Interviewer: What is the target, and where does the binder sit?

Designer: The target is rubrerythrin from Bacillota. The site is a mostly helical surface mixing hydrophobic and charged side chains, and a 65-residue minibinder meets it with two helices and their neighboring loops. Every structure and binding outcome here is computed rather than measured.

Interviewer: The target sequence is: MDYGYYDYGYYIGLVKRLEEYIQDELQDSAYYKELAKLAPTDFSKEIILGFSQDEAMHAENFQRTYYMITGRYYMPGPIEPIVISDYEDALKQRVLAETRDYKKYGEEYLMAPNKYLKDLFFNTRTVEAQHAMRISILFEED

The starting binder is: MTIDLAEILRELARRGILDAEEIRDVGDVFYQLSREAEEIPLIDPDELEGITPEEVQEIVEEAEA

Here is the predicted structure of the unmutated complex.
Amino acid sequence: MDYGYYDYGYYIGLVKRLEEYIQDELQDSAYYKELAKLAPTDFSKEIILGFSQDEAMHAENFQRTYYMITGRYYMPGPIEPIVISDYEDALKQRVLAETRDYKKYGEEYLMAPNKYLKDLFFNTRTVEAQHAMRISILFEED
Amino acid sequence: MTIDLAEILRELARRGILDAEEIRDVGDVFYQLSREAEEIPLIDPDELEGITPEEVQEIVEEAEA
């Protein structure tokens, strides 16, 4: 990793944000696994399980980036308990969360100082937007 | 097999699933997907009918009614 003195502040901040992002993506992956159990059709279940796999891949990509910067992997904390009492309300919560994540990773894309980080965040935010769109379709599958 | 973003957003508003502020936030994402559909490898642009900022605003206003 190529560091300049002005880049030091960015990378110190990025490391802390990656820890948060890794934890968030693992939590979201687990959330989607639980949500899939409540899906009313095999079509909806398969779509939601795909979201879970995508979130786990994001966590893996962020871990690889974290390792490239720090020389070690982040040790995630435990998954917070997941309780879903209403499927449609959970879909609503998820479409809004994916919308927030799209914006968050879009900001990271704009700040990123090199191609590797730009590609990482552009691809991540693009998947989040596709999740928001696909969740929105799932409301029609009842 | 066409995904119509404006119709999806309008249905969410019509059913009252999302309120007006939430419709605006999701609509912005849908608009950005519309702009980027031809440049995003994971989206087939022939299967997506996009949404405009004017359509997002109309749907927001319908959700406020």
């Amino acid at each position: 990793m190529d560091y300049g003195y002005y880049d030091y502040g960015y990378y110190i901040g990025l490391v802390k944000r990656l820890e948060e992002y890794i934890q968030d993506e693992l939590q979201d992956s687990a959330y989607y696994k639980e949500l899939a159990k409540l899906a009313p059709t095999d079509f909806s279940k398969e779509i939601i399980l795909g979201f879970s796999q995508d979130e786990a891949m994001h966590a893996e990509n962020f871990q690889r980036t974290y390792y490239m910067i720090t020389g070690r992997y982040y040790m995630p904390g435990p998954i917070e308990p997941i309780v879903i009492s209403d499927y449609e309300d959970a879909l609503k919560q998820r479409v809004l969360a994916e919308t927030r994540d799209y914006k968050k990773y879009g900001e990271e894309y704009l700040m990123a100082p090199n191609k590797y980080l730009k590609d990482l965040f552009f691809n991540t935010r693009t998947v989040e937007a596709q999740h928001a769109m696909r969740i929105s379709i799932l409301f029609e599958e009842d | 097999m066409t995904i119509d973003l404006a119709e999806i957003l309008r249905e969410l508003a019509r059913r009252g699933i999302l309120d007006a502020e939430e419709i605006r936030d999701v609509g912005d994402v849908f608009y950005q997907l519309s702009r980027e559909a031809e440049e995003i490898p994971l989206i087939d642009p022939d299967e997506l009918e996009g949404i405009t900022p004017e359509e997002v605003q109309e749907i927001v206003e319908e959700a406020e009614a």

How do they fit together?

Designer: The binder's I3, L5, I8, L12 and I17 cover the target's M133, S136, I137 and F139. Its second helix lays V26, V29, F30 and L33 along the target's V95, T99, Y102, A129 and M133. Binder residues R15, E22, D25 and E36 form salt bridges with the target's E88, K92, K103 and R125, respectively. Each candidate is compared with the parent, meaning the best design so far.

Interviewer: Describe the change in predicted affinity from I17L.

Designer: Predicted affinity falls sharply. The binder's I17, in the loop between the first two helices, rests against the target's F139. With leucine, no reliable binding arrangement emerges. The two side chains differ only in branching, which suggests that shape matters here.

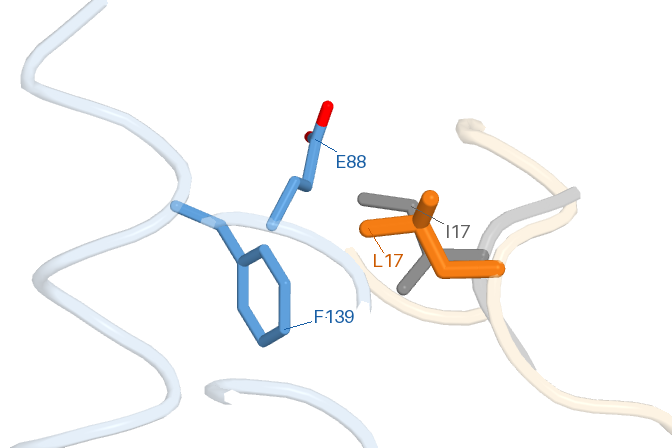
Binder mutation I17L near the target's E88 and F139, with the old side chain gray, the new one orange and target residues blue. Throughout, dashed lines are the polar contacts of just the one model drawn; the text follows the consensus of the predictions, so the two can differ.

Interviewer: Rank I17W against the parent: which binds more strongly?

Designer: The parent is predicted to bind more strongly. Tryptophan still touches the target's F139 and also reaches its K92, but the binder's R15 and E22 lose their salt bridges to E88 and K92. The bulky ring may disturb those neighboring charge pairs.

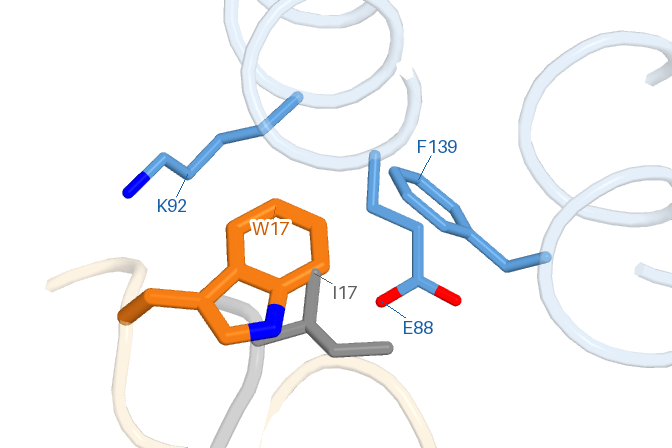
Binder mutation I17W with the target's E88, K92 and F139.

Interviewer: Is combining I3R, R15F and L42Y harmful or helpful?

Designer: Very harmful, by the prediction. In the parent, loop residues I3 and L42 lie against the target, the former on M133 and I137, the latter on Q130. The binder's R15, in the first helix, pairs with the target's E88. The candidate has no dependable pose, and this comparison cannot divide the blame among the mutations.

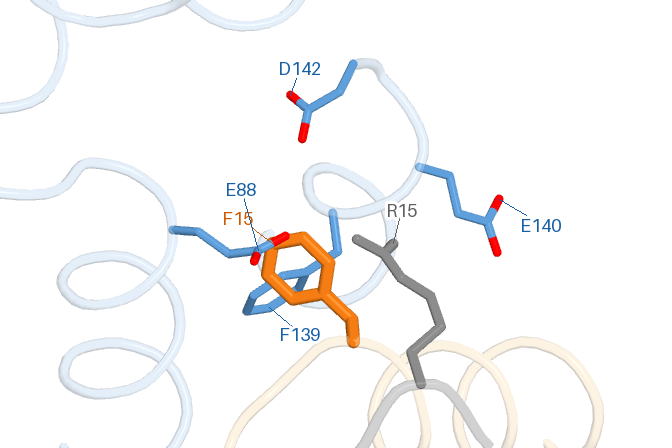
Binder mutation R15F, overlaid on the parent's pose, beside the target's E88, F139, E140 and D142.

Interviewer: Does I17K make a better or a worse binder?

Designer: A far worse predicted binder. Lysine puts a flexible, charged chain where isoleucine meets the target's F139, and the binder can no longer be placed with confidence. Together with leucine and tryptophan, this points to a preference for isoleucine's compact, branched shape.

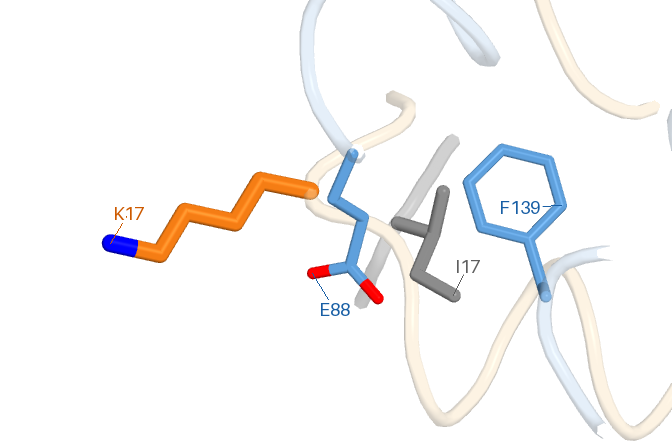
Binder mutation I17K, overlaid on the parent's pose, near the target's E88 and F139.

Interviewer: What happens to predicted affinity with Q32I, E36W and I43N together?

Designer: It drops steeply. On the parent's second helix, Q32 leans on the target's Y102 and E36 pairs with the target's R125, while loop residue I43 touches the target's Q130. No trustworthy complex comes out for this candidate, so there are no new contacts to explain the loss.

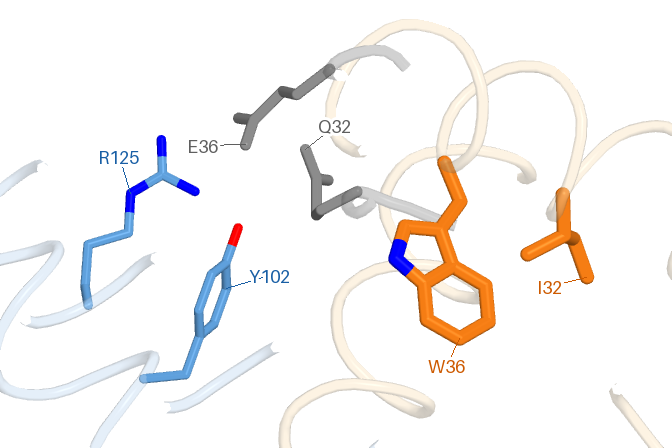
Binder mutations E36W and Q32I, overlaid on the parent's pose, with the target's Y102 and R125.

Interviewer: Rank R15F alone against the parent.

Designer: The parent is expected to bind far more strongly. Its R15 forms a salt bridge with the target's E88 and a hydrogen bond to the backbone of the target's F139. A phenylalanine side chain can do neither, which probably explains why the pose becomes uncertain. This mutation could by itself account for the earlier result with I3R and L42Y.

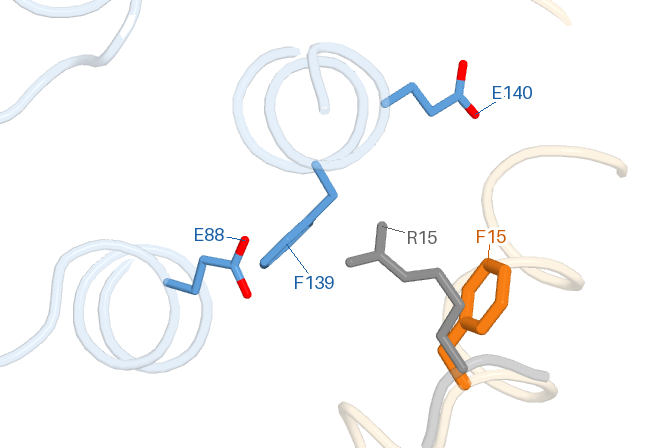
Binder mutation R15F with the target's E88, F139 and E140.

Interviewer: Is L18A harmful or helpful?

Designer: Strongly harmful, as modelled. The binder's loop residue L18 lies against the target's K92, whose long hydrocarbon stem can serve as a packing surface. With alanine there is no convincing placement, perhaps because a methyl group cannot fill that space.

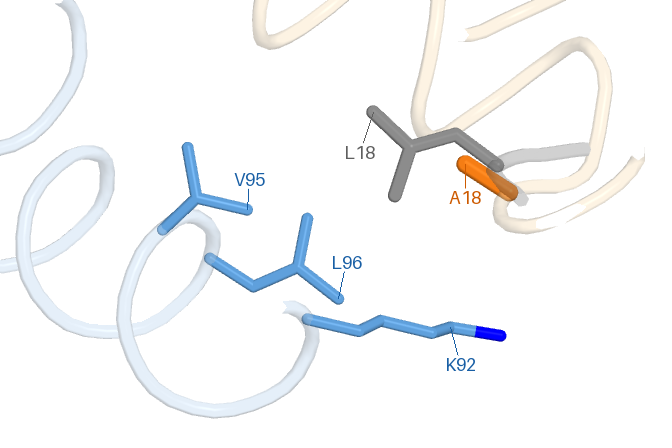
Binder mutation L18A, overlaid on the parent's pose, near the target's K92, V95 and L96.

Interviewer: Does D25Y turn this into a better or a worse binder?

Designer: A worse one, the prediction says. The binder's D25, on the second helix, pairs with the target's K103. Tyrosine instead spreads over the target's T99, R100 and K103, and the binder's I17 and V26 pick up contacts with K92 and T99, respectively. The added packing apparently does not repay the lost salt bridge.

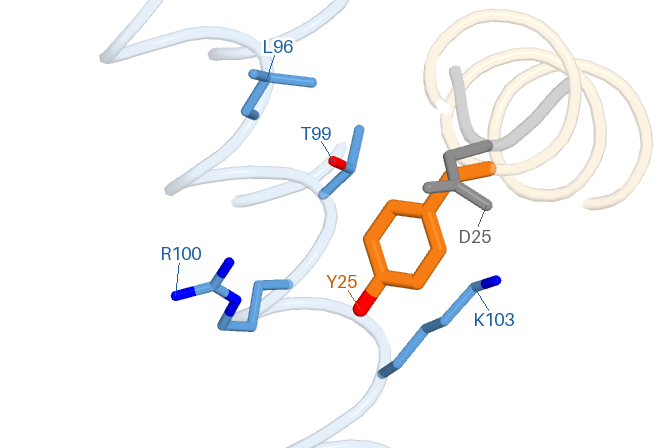
Binder mutation D25Y with the target's L96, T99, R100 and K103.

Interviewer: Describe the change in predicted affinity from E36W alone.

Designer: Predicted affinity holds steady. The salt bridge to the target's R125 gives way to a broad ring contact with its Y102, F122, R125, T126 and A129, seemingly an even trade. So E36W alone does not explain the earlier drop with Q32I and I43N. The starting design remains the parent.

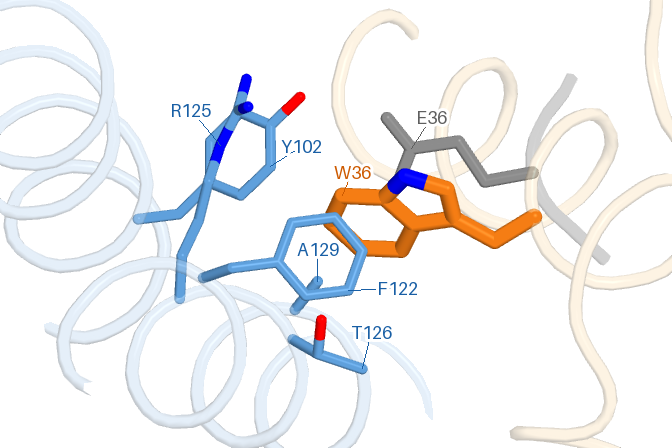
Binder mutation E36W among the target's Y102, F122, R125, T126 and A129.

Interviewer: Which binds more strongly, E38D or the parent?

Designer: The candidate appears stronger in the prediction. Neither glutamate nor the shorter aspartate at this second-helix position makes lasting contact with the target, so the contacts do not explain the gain. E38D is carried forward in the new parent.

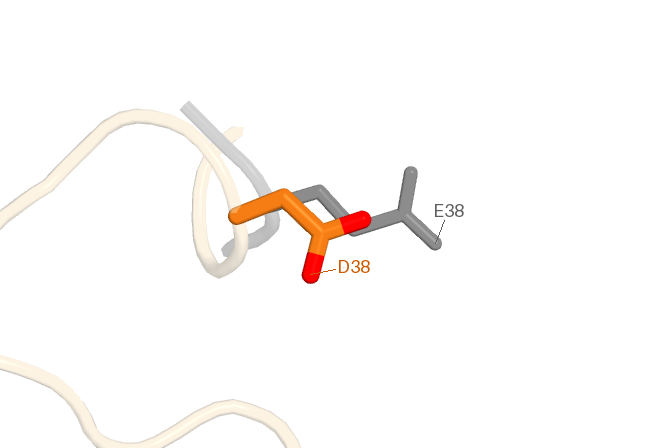
Binder mutation E38D, with no target residue close enough to be drawn.

Interviewer: Is I17Y harmful or helpful?

Designer: It is predicted to be very harmful. In this parent, I17 touches the target's F139, and its backbone hydrogen-bonds to the target's K92. Tyrosine leaves the binder without a credible pose. Size alone seems not to be the cause, since the larger tryptophan keeps a pose in the starting design and leucine does not.

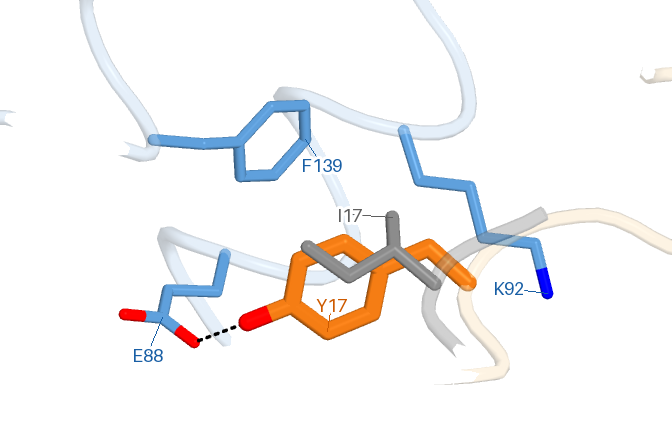
Binder mutation I17Y with the target's E88, K92 and F139.

Interviewer: Do I3K, D25A and L42M together make a better or a worse binder?

Designer: A worse binder, as computed. Binder position 3 lets go of the target's M133 and I137, and position 25 trades its salt bridge with the target's K103 for a graze of T99. The binder's M42 meets the target's Q130 more fully than leucine does. Elsewhere in the binder, L12 and I43 gain contacts while L18, V26 and L33 lose some. The lost hydrophobic cover and charge pair are plausible causes, but neither is isolated.

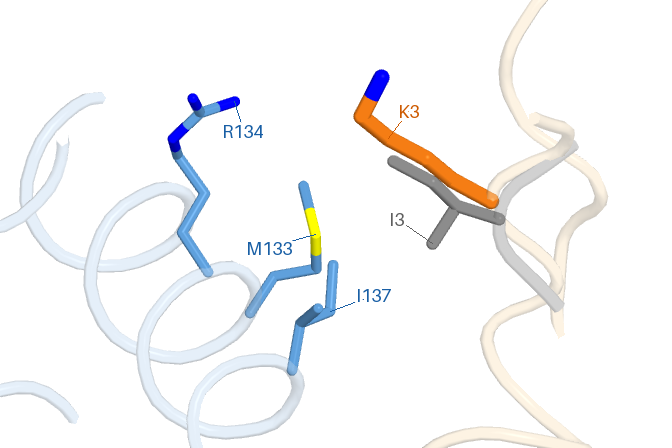
Binder mutation I3K near the target's M133, R134 and I137.

Interviewer: How does predicted affinity respond to I8A, E11R and R35A?

Designer: It rises greatly, and this candidate becomes the parent. On the binder's first helix, I8 covers the target's S136 and I137, whereas alanine only brushes S136. The binder's E11 has no stable partner, but arginine there forms a salt bridge with the target's E140. Position 35, on the second helix, has no lasting contact either way.

The binder's M1 also settles on the target's F43 and I137, and I3 reaches the target's R134, while the binder's E22 loses its bridge to K92 and its I40 leaves T126. Reversing a charge near an acidic target residue is an appealing explanation, but no single mutation can take the credit.

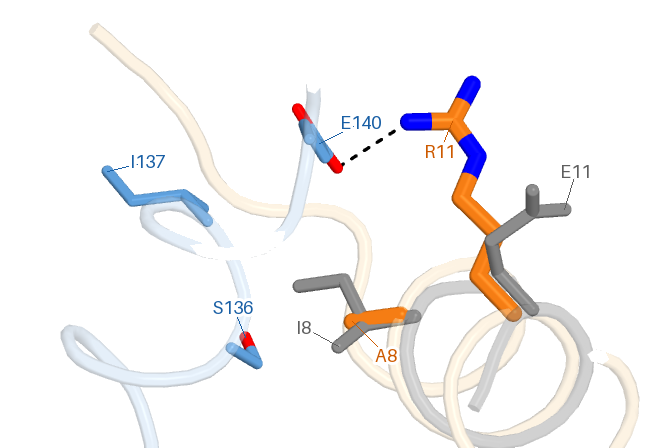
Binder mutations I8A and E11R with the target's S136, I137 and E140.

Interviewer: Rank I40S against that parent.

Designer: The candidate is predicted to be stronger, so I40S is kept. The binder's loop residue I40 rests on the target's F122, whereas serine makes no persistent contact. The binder's R15 also stops leaning on the target's F139. These losses do not explain a gain, though a small polar residue may suit the loop itself.

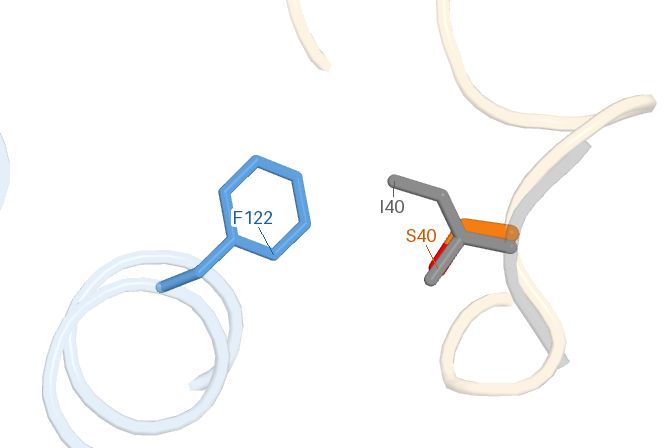
Binder mutation I40S beside the target's F122.

Interviewer: Is L33H harmful or helpful?

Designer: Severely harmful in the model. The binder's L33, on the second helix, nestles against the target's A129, Q130 and M133. Histidine instead meets the target's Y102, G106, L110 and R125, hydrogen-bonding to R125, and the binder's E47 leaves M133. Such different partners suggest that the binder shifts, perhaps because a polar ring fits leucine's largely hydrophobic seat poorly.

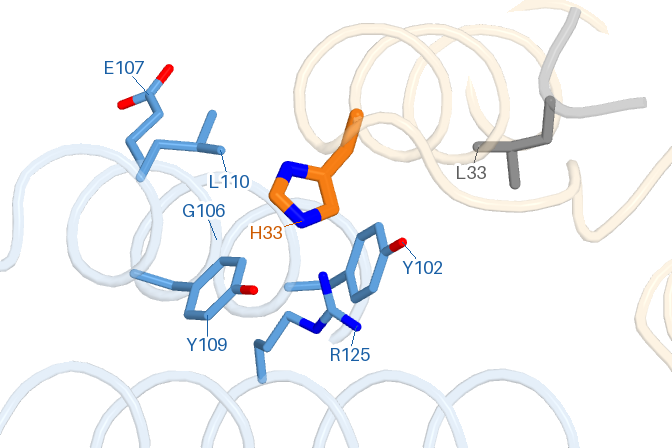
Binder mutation L33H, with the parent overlaid on the new pose, near the target's Y102, G106, L110 and R125.

Interviewer: Does E22F give a better or a worse binder?

Designer: A much worse one is predicted. The parent's E22, on the second helix, lies against the target's L96, but phenylalanine sits on its T99 and Y102. The binder's R15 switches from the target's E88 to D142, and the binder's F30 loses the target's S136. The ring seems to pull the interface out of register.

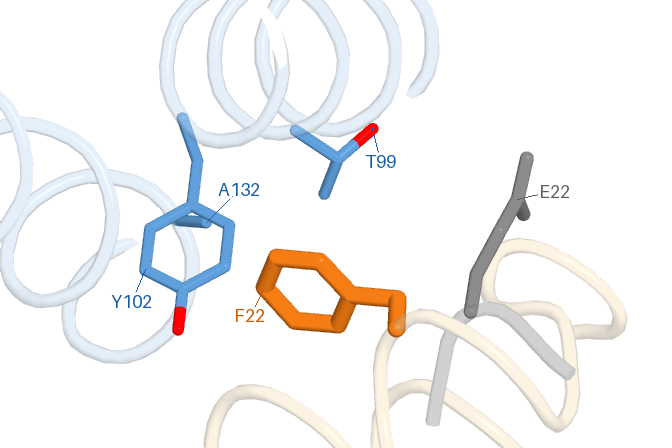
Binder mutation E22F, with the parent overlaid on the new pose, near the target's T99, Y102 and A132.

Interviewer: Describe the change in predicted affinity from R15E, F30M and L42F.

Designer: Predicted affinity falls. Glutamate at binder position 15 loses the salt bridge to the target's E88 and the hydrogen bond to its E140 backbone. The binder's F30 covers the target's A132, M133 and S136, while methionine only skims the last two. At binder position 42, phenylalanine keeps the contact with the target's N123 and the backbone hydrogen bond to Q130, but loses T126. Despite some contacts gained elsewhere, charge repulsion and thinner packing may both contribute.

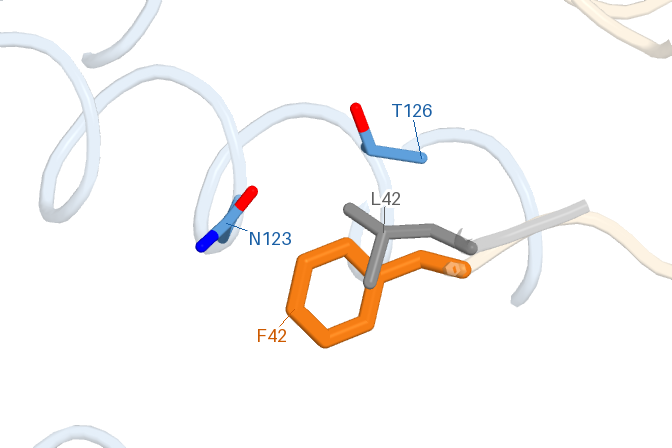
Binder mutation L42F with the target's N123 and T126.

Interviewer: Which design is best overall?

Designer: The one carrying I8A, E11R, R35A, E38D and I40S. It is predicted to bind far better than the start, with a confidently modelled interface. Its sequence is: MTIDLAEALRRLARRGILDAEEIRDVGDVFYQLSAEADESPLIDPDELEGITPEEVQEIVEEAEA

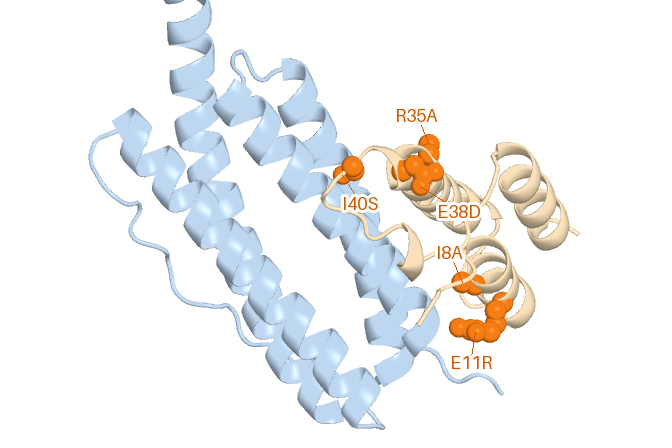
The whole final complex, with the target pale blue, the binder pale orange and side chains that differ from the start as orange spheres.

Interviewer: What does this target want from a binder?

Designer: The predictions favor hydrophobic cover flanked by matched charges. The binder's I3, F30 and L33 gather around the target's M133, I17 meets the target's F139, and L18 lies on its K92 and L96. Single mutations support isoleucine at 17 and leucine at 18 and 33, while the evidence for positions 3 and 30 comes only from combinations.

Among the binder's charges, they favor R15 facing the target's E88 and D25 facing its K103, along with glutamate over phenylalanine at 22. Position 36 accepts glutamate or tryptophan. Arginine at 11, which in the final design hydrogen-bonds to the backbone of the target's S136, is favored together with alanines at 8 and 35. The binder's D38 and S40 are favored without any steady target contact.

The predictions argue against replacing the binder's I17, shrinking L18, putting histidine at 33, or placing aromatic rings at 15, 22 or 25, even where a ring touches more of the target.